The target was a putative nucleotidyltransferase from Cyanophyceae.

Target sequence: MSSLILSRQLQQTLKQLKQQLQNTYQDQLVNLILFGSQARGDAEPDSDVDILVILAKDVNPVAEIKHNNPLISGLSLETDQLINCIYLSEKDWHHLKTPLLQNIRKEGIFV

Starting antibody Fv, numbered sequentially along each chain: VH: EVQLQQSGPELVKPGASVKMSCKASGYTSSNDEANWVKQSHGKSLEWIGRINILIDDTFYNQKFKGKATLTVDKSSRTAHMELRSLTSADSALYFCVRPGGGDSHAFEYWGQGTTVTVSS VL: DILLTQSPAILSVSPGERVSFSCRASQSYTYNAHWYQQRTNGSPRLVIKYVSELESGIPSRFSGSGSGTDFTLSINSVESEDIADYYCQQSSLAPTTFGGGTKLEIK

The predicted pose of the binder on its target:
């Protein structure tokens, strides 16, 4: 949905998230992709903000979640939104054909 | 079906600034990032930077920080690039480019280019 | 920055011949190599993305290969419409960079 208009509040949350992840990963941060109900435009007031983080390195998902937990928890509290990030290497983004990733390719919004 | 329409050519004096625009028509992909590329006389291509039109977030090639400023008009979804303190080295063809859906930095869509000529 | 070196600067071949364009990187990257065609007075046009994926609308005579620091674009039977400049691009490490180009000429 190329013309989807996100709320100004969500836009600010995404901008803050991107800035903080850029500080953490610098040139390794490839893309952030918003997915799930927020990207489809059918989110309810308490819907999660689901983010795929694509990195220019090999990714151990457990390690990336632990590394970013203070940032994600802090931002979630600050914005009163539940932010969920999943982490993937750029190589895996292009090669893996799981149902989740195919849905993100269809419906995701690059941030 | 996506087409990128850039503003017309600019003839400017050294030291001046120029601002050019890029507007998409047709269905855009989920990738809402406008990229800019400089093509110099030797036909070399240099990436200048990108701006996410949705969240107004920028990322610049370090070489062009201080020279280029990327902005967006969110209401019209038009991307702009301003070049400041122009010299003859800035005379070039400037492209607005965008990736295809599902891609990052593989530039499927190219505008027609805006020629900037800096002359005394 | 990853420096991309394209060689030779000019390829001159007869119609129907196979031609290969070389792109060599200053450091390794494996997946994010892309190729563009630019005809005289035209804008660049994406031909191959991610090393070997043929872009929609590009003739099947075009192909791509490579890994590490060495990447190749090939045309297996050159036609007159293929006369253009060809550029490689890496998008593995910011800033994304382009090679200096190789001009294809027909004898």
């Amino acid at each position: 949905m190329s013309s989807l208009i996100l709320s100004r509040q969500l836009q600010q949350t995404l901008k803050q998230l991107k800035q903080q992840l850029q500080n953490t990963y610098q040139d390794q941060l490839v893309n952030l992709i918003l997915f799930g109900s927020q990207a489809r435009g059918d989110a309810e007031p308490d819907s999660d903000v689901d983010i795929l983080v694509i990195l220019a390195k090999d990714v151990n998902p457990v390690a990336e979640i632990k590394h970013n937990n203070p940032l994600i928890s802090g931002l979630s509290l600050e914005t009163d939104q539940l932010i969920n990030c999943i982490y993937l290497s750029e190589k895996d983004w292009h090669h893996l054909k799981t149902p989740l990733l195919q849905n993100i390719r269809k419906e995701g919004i690059f941030v | 079906e996506v087409q990128l329409q850039q503003s017309g050519p600019e003839l400017v004096k050294p030291g001046a600034s120029v601002k050019m625009s890029c507007k998409a028509s047709g269905y855009t992909s989920s990738n809402d990032e406008a990229n800019w590329v400089k093509q110099s006389h030797g036909k070399s291509l240099e990436w200048i930077g990108r701006i996410n039109i949705l969240i107004d977030d920028t990322f610049y090639n370090q070489k062009f920080k201080g020279k280029a400023t990327l902005t967006v008009d969110k209401s019209s979804r038009t991307a702009h690039m301003e070049l400041r303190s122009l010299t003859s080295a800035d005379s070039a063809l400037y492209f607005c480019v965008r990736p295809g859906g599902g891609d990052s930095h593989a530039f499927e869509y190219w505008g027609q280019g805006t020629t900037v000529t800096v002359s005394s | 920055d990853i420096l991309l070196t394209q060689s030779p600067a000019i390829l001159s071949v007869s119609p129907g011949e196979r031609v290969s364009f070389s792109c060599r990187a200053s450091q390794s990257y494996t997946y994010n190599a892309h190729w563009y065609q630019q005809r005289t007075n035209g804008s660049p046009r994406l031909v191959i993305k991610y090393v070997s994926e043929l872009e929609s609308g590009i003739p099947s005579r075009f192909s791509g290969s490579g890994s590490g620091t060495d990447f190749t674009l090939s045309i297996n039977s050159v036609e007159s419409e293929d006369i253009a400049d060809y550029y490689c691009q890496q998008s593995s490490l910011a800033p994304t960079t382009f090679g200096g180009g190789t001009k294809l000429e027909i004898k």

Nothing was measured in the laboratory: every structure and every outcome was a computed prediction.

## Design 1: heavy position 105

Following heavy p.His105Arg in CDR-H3, the target was predicted to be bound better than by the starting sequence. The histidine had only grazed target Val30, whereas the arginine packed against Val30 and Glu90 and formed a salt bridge with the latter. Its reach and positive charge probably suited this acidic site, although heavy Glu33 lost its salt bridge to target Lys18. The swap entered the parent sequence, the running best on which each new design was built.

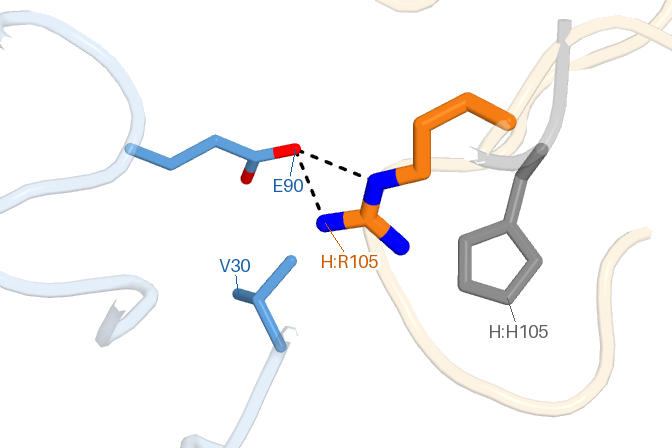
Heavy p.His105Arg beside target Val30 and Glu90, with the old side chain gray, the new one orange and target residues blue. Dashes in these pictures mark polar contacts in a single prediction; the text goes by what most predictions agree on, which may be fewer bonds.

## Design 2: light position 31

Checked in silico, light p.Tyr31Asn in CDR-L1 looked like an upgrade. The tyrosine had rested on target Lys91 and His94, while the asparagine made no lasting contact. Light Ala94 gained a backbone hydrogen bond to target Asp27, and light Asn32 lost its bond to Glu90. Removing the ring may have let the light chain settle differently, but the contacts gave no clear explanation. The swap was kept.

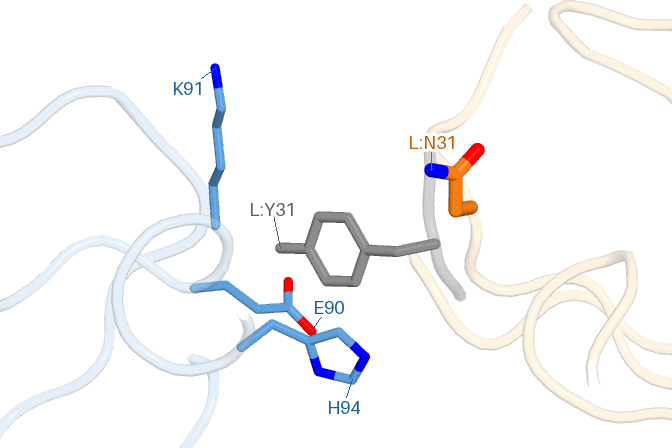
Light p.Tyr31Asn with target Glu90, Lys91 and His94.

## Design 3: heavy position 103

For heavy p.Asp103Thr in CDR-H3, predicted binding was far lower. The aspartate had hydrogen-bonded to target Trp93 and packed on Trp93 and Phe110. The threonine touched more of the target and bonded to the backbone of its Arg105, but the pose shifted. Heavy Ser30 lost its backbone bond to Phe110, and CDR-H2 lost contacts with target Leu14 and Lys15. These distant losses apparently outweighed the local gains, and the aspartate stayed.

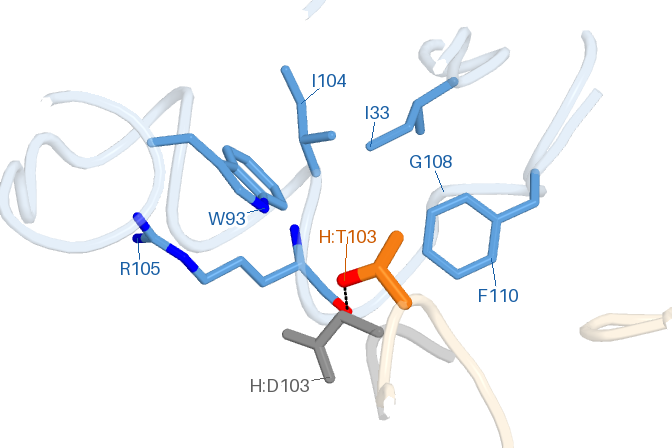
Heavy p.Asp103Thr near target Trp93, Arg105, Gly108 and Phe110, with the old binder laid onto the new pose.

## Design 4: light position 32

When introduced into CDR-L1, light p.Asn32Lys impaired modelled binding. The asparagine had scarcely reached target Glu90, and the lysine formed a salt bridge with it. However, heavy Asp103 now lay near the like-charged Glu90 and no longer packed on Trp93, while CDR-H2 lost contacts with target Lys15 and Lys18. The new ion pair seemed to cost more than it supplied, and the swap was discarded.

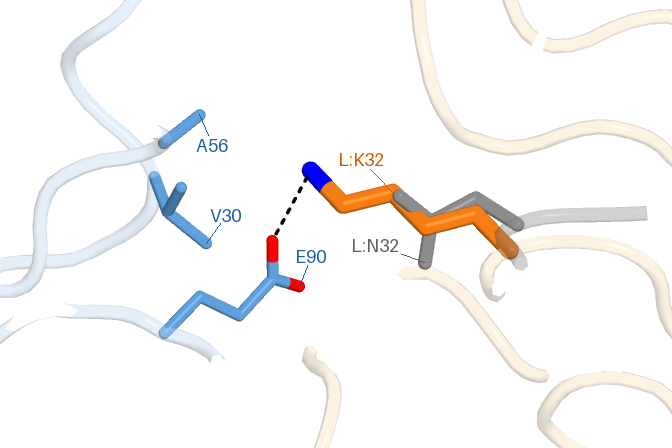
Light p.Asn32Lys with target Val30, Ala56 and Glu90.

## Design 5: light position 92

Following light p.Ser92Arg in CDR-L3, the target was expected to be bound about as well as by the parent sequence. The serine had brushed target Asp27, and the arginine hydrogen-bonded to its backbone. Meanwhile, light Ala94 lost its own bond to Asp27, and heavy Arg105 lost its Val30 packing and Glu90 salt bridge. Gain and losses may have cancelled. The serine was retained.

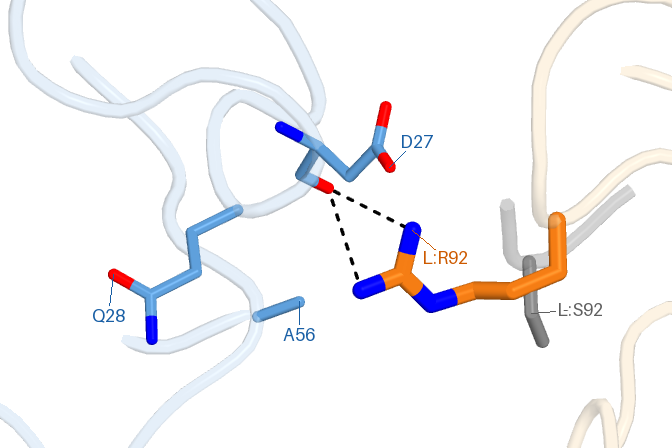
Light p.Ser92Arg with target Asp27, Gln28 and Ala56.

## Design 6: heavy position 30

Checked in silico, heavy p.Ser30Asn in CDR-H1 appeared to improve the binder. Like the serine, the asparagine made a backbone-to-backbone hydrogen bond with target Phe110. It also packed on Met1 and Phe110 and bonded to the backbone of Gly108. The larger polar side chain plausibly fitted the exposed main chain of this terminal loop more closely. The swap joined the parent sequence.

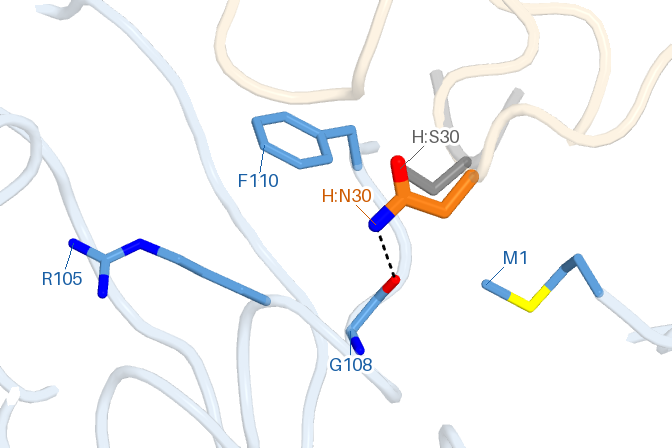
Heavy p.Ser30Asn with target Met1, Arg105, Gly108 and Phe110.

## Design 7: light positions 92, 93 and 94

For light p.Ser92Arg, p.Leu93Ala and p.Ala94Tyr together, computed binding was steady. In this CDR-L3 variant, Arg92 only skimmed target Asp27 and Ala56, Ala93 gave up most of the leucine's packing on Asp27, and Tyr94 preserved the backbone bond to it. As in design 5, heavy Arg105 lost its salt bridge without an overall penalty, suggesting that the bridge was not indispensable. None of the swaps was kept.

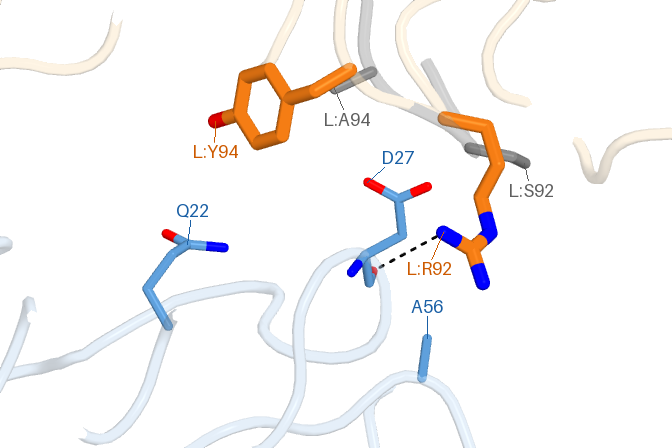
Light p.Ser92Arg and p.Ala94Tyr with target Gln22, Asp27 and Ala56.

## Design 8: heavy positions 56, 101 and 102

When introduced together, heavy p.Asp56Glu, p.Gly101Arg and p.Gly102Leu improved predicted binding. In CDR-H3, where the glycines had made little or no contact, Arg101 hydrogen-bonded to the backbone of target Arg105, and Leu102 packed on that residue and Phe110. In CDR-H2, Glu56 lost the aspartate's backbone bond to target Lys15, although heavy Asp57 now packed there.

Heavy Ser104 gained a hydrogen bond to target Asn31 and heavy Arg105 packed on Glu90, while heavy Asp103 lost its Trp93 bond and Phe110 packing. Filling the space beside Phe110 may have helped, but no single swap could be credited. All three were carried forward.

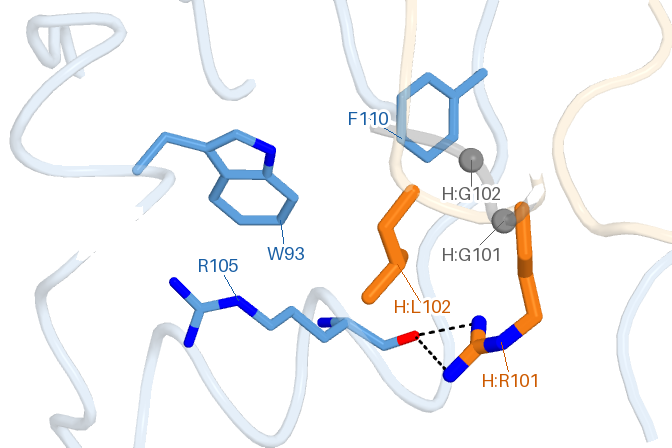
Heavy p.Gly101Arg and p.Gly102Leu with target Trp93, Arg105 and Phe110.

## Design 9: heavy position 104

Following heavy p.Ser104Pro in CDR-H3, the target was predicted to be bound worse than by the parent sequence. The serine had hydrogen-bonded to Asn31 on a target strand, whereas proline, lacking a donor, merely packed against it. Heavy Asn52 also lost its bond to the Phe110 backbone, and heavy Asp57 its packing on Lys15. New contacts from heavy Leu54 and Arg101 apparently did not compensate, and the serine stayed.

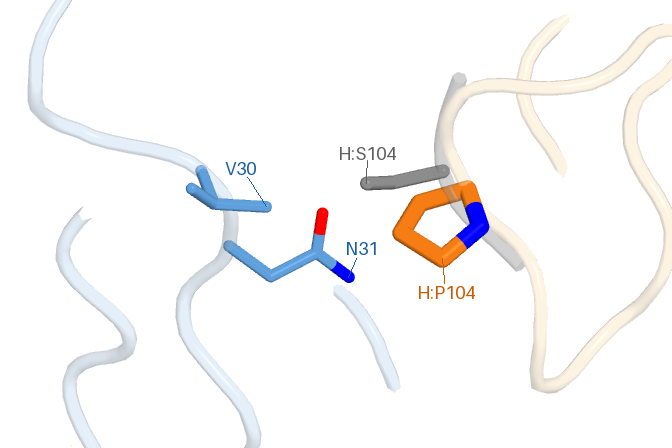
Heavy p.Ser104Pro with target Val30 and Asn31.

## Design 10: light position 93

Checked alone in silico, light p.Leu93Ala in CDR-L3 made little difference. The leucine had packed on target Asp27, which the alanine hardly reached, and heavy Arg101 gained a bond to the backbone of target Lys106. In line with design 7, a hydrophobic side chain against this charged loop residue seemed to contribute little. The parent sequence was unchanged.

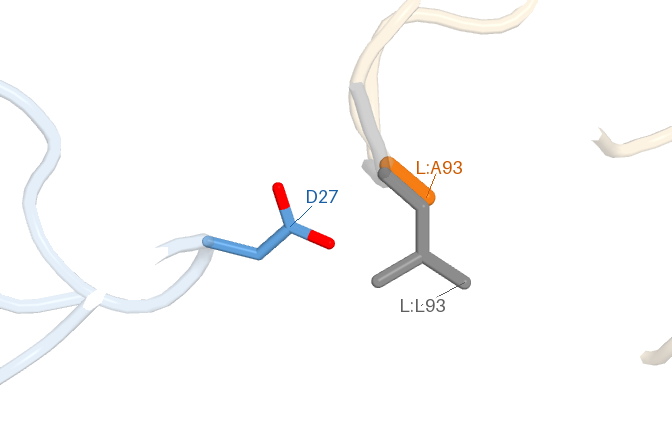
Light p.Leu93Ala beside target Asp27.

## Design 11: heavy position 32

For heavy p.Asp32Pro in CDR-H1, modelled binding held level. The aspartate had no persistent contact, while the proline packed on target Ile109 and Phe110, and heavy Arg77 bonded to the backbone of target Leu4. A nonpolar ring was a reasonable match for these residues, so the contacts left the lack of benefit unexplained. The swap was not adopted.

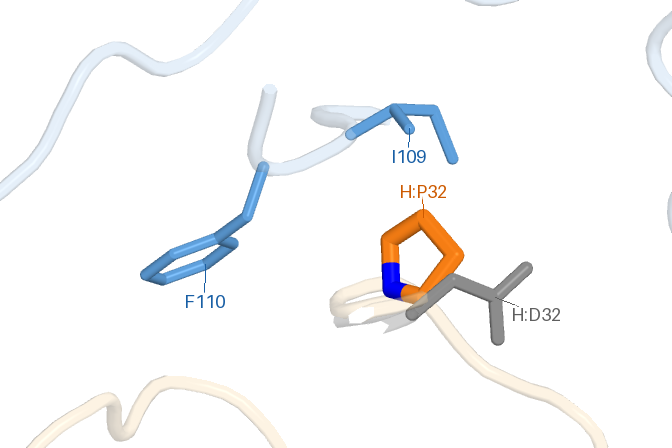
Heavy p.Asp32Pro with target Ile109 and Phe110.

## Design 12: heavy positions 54, 55 and 56

When introduced into CDR-H2, heavy p.Leu54Val, p.Ile55Phe and p.Glu56Phe severely impaired predicted binding. Ile55 had packed on target Leu14, Lys15 and Val111; Phe55 exchanged Lys15 for Leu6 and Gln11. Val54, like the leucine, made only glancing contacts, and Phe56 lost the glutamate's slight touch on Lys15.

The pose shifted, costing heavy Asn30 its backbone bond to Phe110, heavy Asn52 its packing on Val111 and heavy Asp57 its packing on Lys15. Aromatic bulk, or the removal of an acid near the helix's lysines, may have been responsible, but the swaps were not separated. All were discarded.

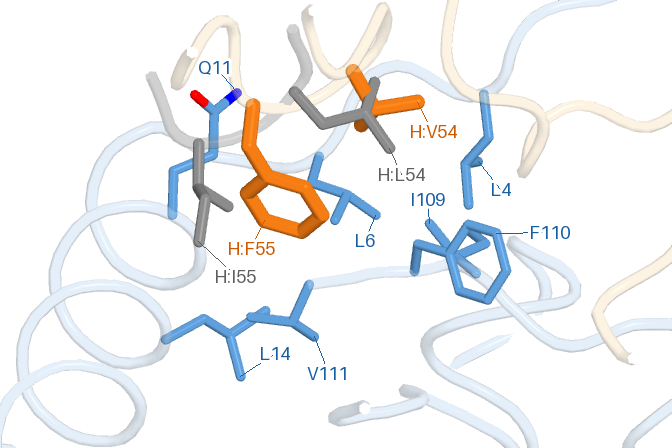
Heavy p.Ile55Phe and p.Leu54Val with target Leu6, Gln11, Leu14, Ile109 and Val111.

## Design 13: heavy position 52

Following heavy p.Asn52Tyr in CDR-H2, the target was expected to be bound less well than by the parent sequence. Both residues packed on target Val111, but only the asparagine hydrogen-bonded to the Phe110 backbone. Heavy Asp57 also lost its packing on Lys18, and light Ala94 its bond to Asp27, despite new contacts from heavy Asn30, Leu54 and Phe59. The compact amide probably served this site better than a ring, and it was retained.

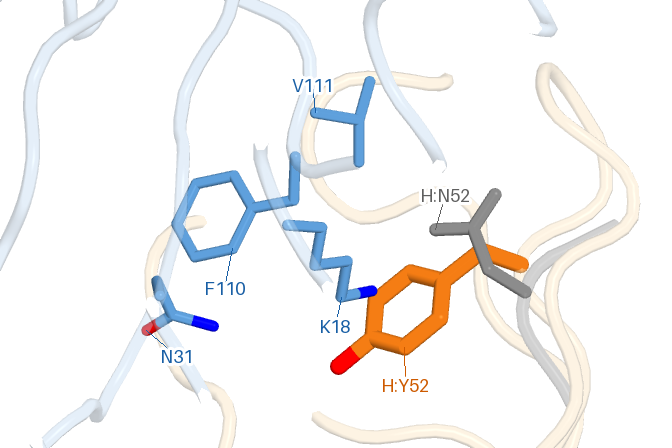
Heavy p.Asn52Tyr with target Lys18, Asn31, Phe110 and Val111.

## Design 14: light position 30

Checked in silico, light p.Thr30Ser in CDR-L1 looked neutral. Neither residue held a contact with the target, although heavy Ile55 gained packing on target Gln11. Removing a methyl group outside the interface presumably mattered little, and the threonine stayed.

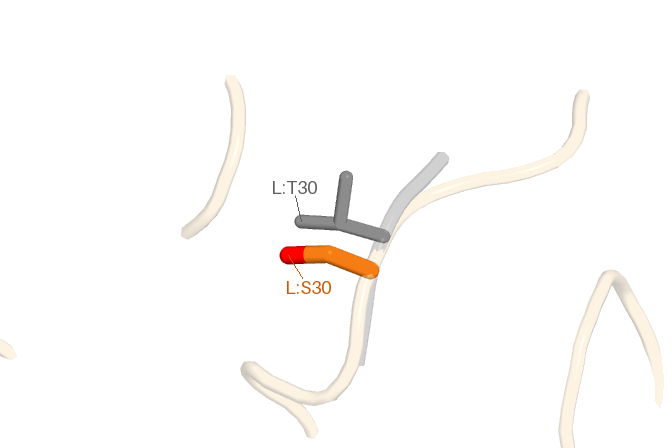
Light p.Thr30Ser, with no target residue close enough to be drawn.

## Design 15: light position 94

For light p.Ala94Tyr alone, predicted binding was essentially unchanged. This CDR-L3 position bonded to target Asp27 through its backbone with either residue, as in design 7, which probably explained its tolerance. Heavy Arg50 gained a hydrogen bond to target Gln22 but came near the like-charged Lys18, and heavy Ile55 packed on Gln11. The swap was not carried forward.

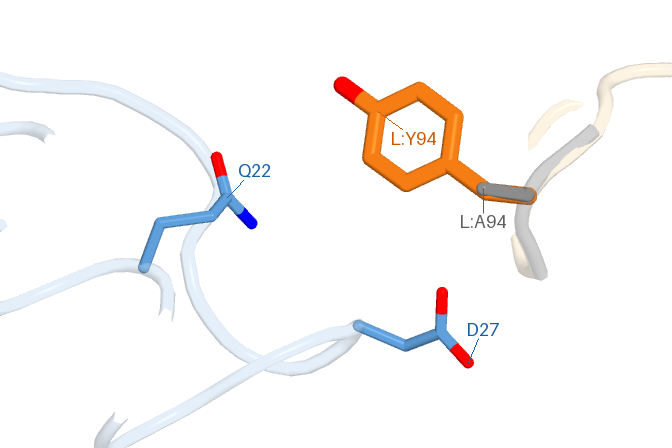
Light p.Ala94Tyr with target Gln22 and Asp27.

## Design 16: heavy position 28

When introduced into CDR-H1, heavy p.Thr28Ser had no appreciable effect on computed binding. Neither side chain engaged the target consistently, and new packing between heavy Tyr27 and target Met1 brought no evident benefit. The threonine was kept.

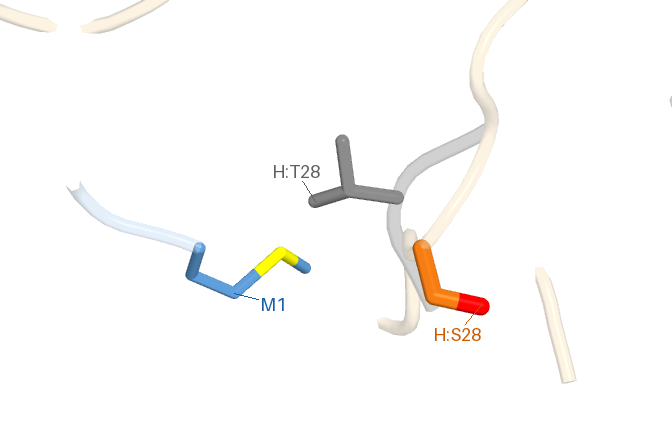
Heavy p.Thr28Ser near target Met1.

## The resulting sequence and the target's preferences

The best design overall was design 8, which carried heavy p.Ser30Asn, p.Asp56Glu, p.Gly101Arg, p.Gly102Leu and p.His105Arg with light p.Tyr31Asn. It was predicted to bind far better than the starting antibody, and its interface was modelled with confidence.

Its sequence was: VH: EVQLQQSGPELVKPGASVKMSCKASGYTSNNDEANWVKQSHGKSLEWIGRINILIEDTFYNQKFKGKATLTVDKSSRTAHMELRSLTSADSALYFCVRPGRLDSRAFEYWGQGTTVTVSS VL: DILLTQSPAILSVSPGERVSFSCRASQSYTNNAHWYQQRTNGSPRLVIKYVSELESGIPSRFSGSGSGTDFTLSINSVESEDIADYYCQQSSLAPTTFGGGTKLEIK

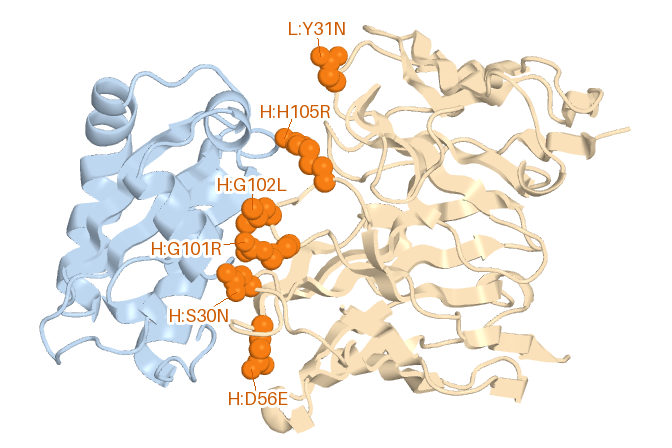
The whole final complex, with the target pale blue, the binder pale orange and side chains that differ from the start as orange spheres.

The predictions favored a binder whose heavy chain held the target's terminal loop, from Gly108 to Val111. Asparagines at heavy positions 30 and 52 bonded to the loop's backbone, while heavy Asn31 and Leu102 packed on Phe110. On the neighboring helix, the modelled interface paired aliphatic heavy Ile55 with Leu14 and Lys15, and acidic heavy Asp57 with Lys18. CDR-H3 fared best with aspartate at 103, a small hydrogen-bonding residue at 104 facing target Asn31, and arginine at 105 reaching Val30 and Glu90. Heavy Arg101 and Leu102 were supported only as a group with Glu56.

In the light chain, the predictions preferred asparagine to tyrosine at position 31 and were indifferent to the side chains tried at 92 to 94. They disfavored threonine at heavy 103, proline at heavy 104, tyrosine at heavy 52, lysine at light 32 and the aromatic-rich replacement of heavy 54 to 56. Above all, they argued against trading established contacts for new local ones: both large drops in predicted binding came with a shifted pose and the loss of the backbone bond between heavy position 30 and target Phe110.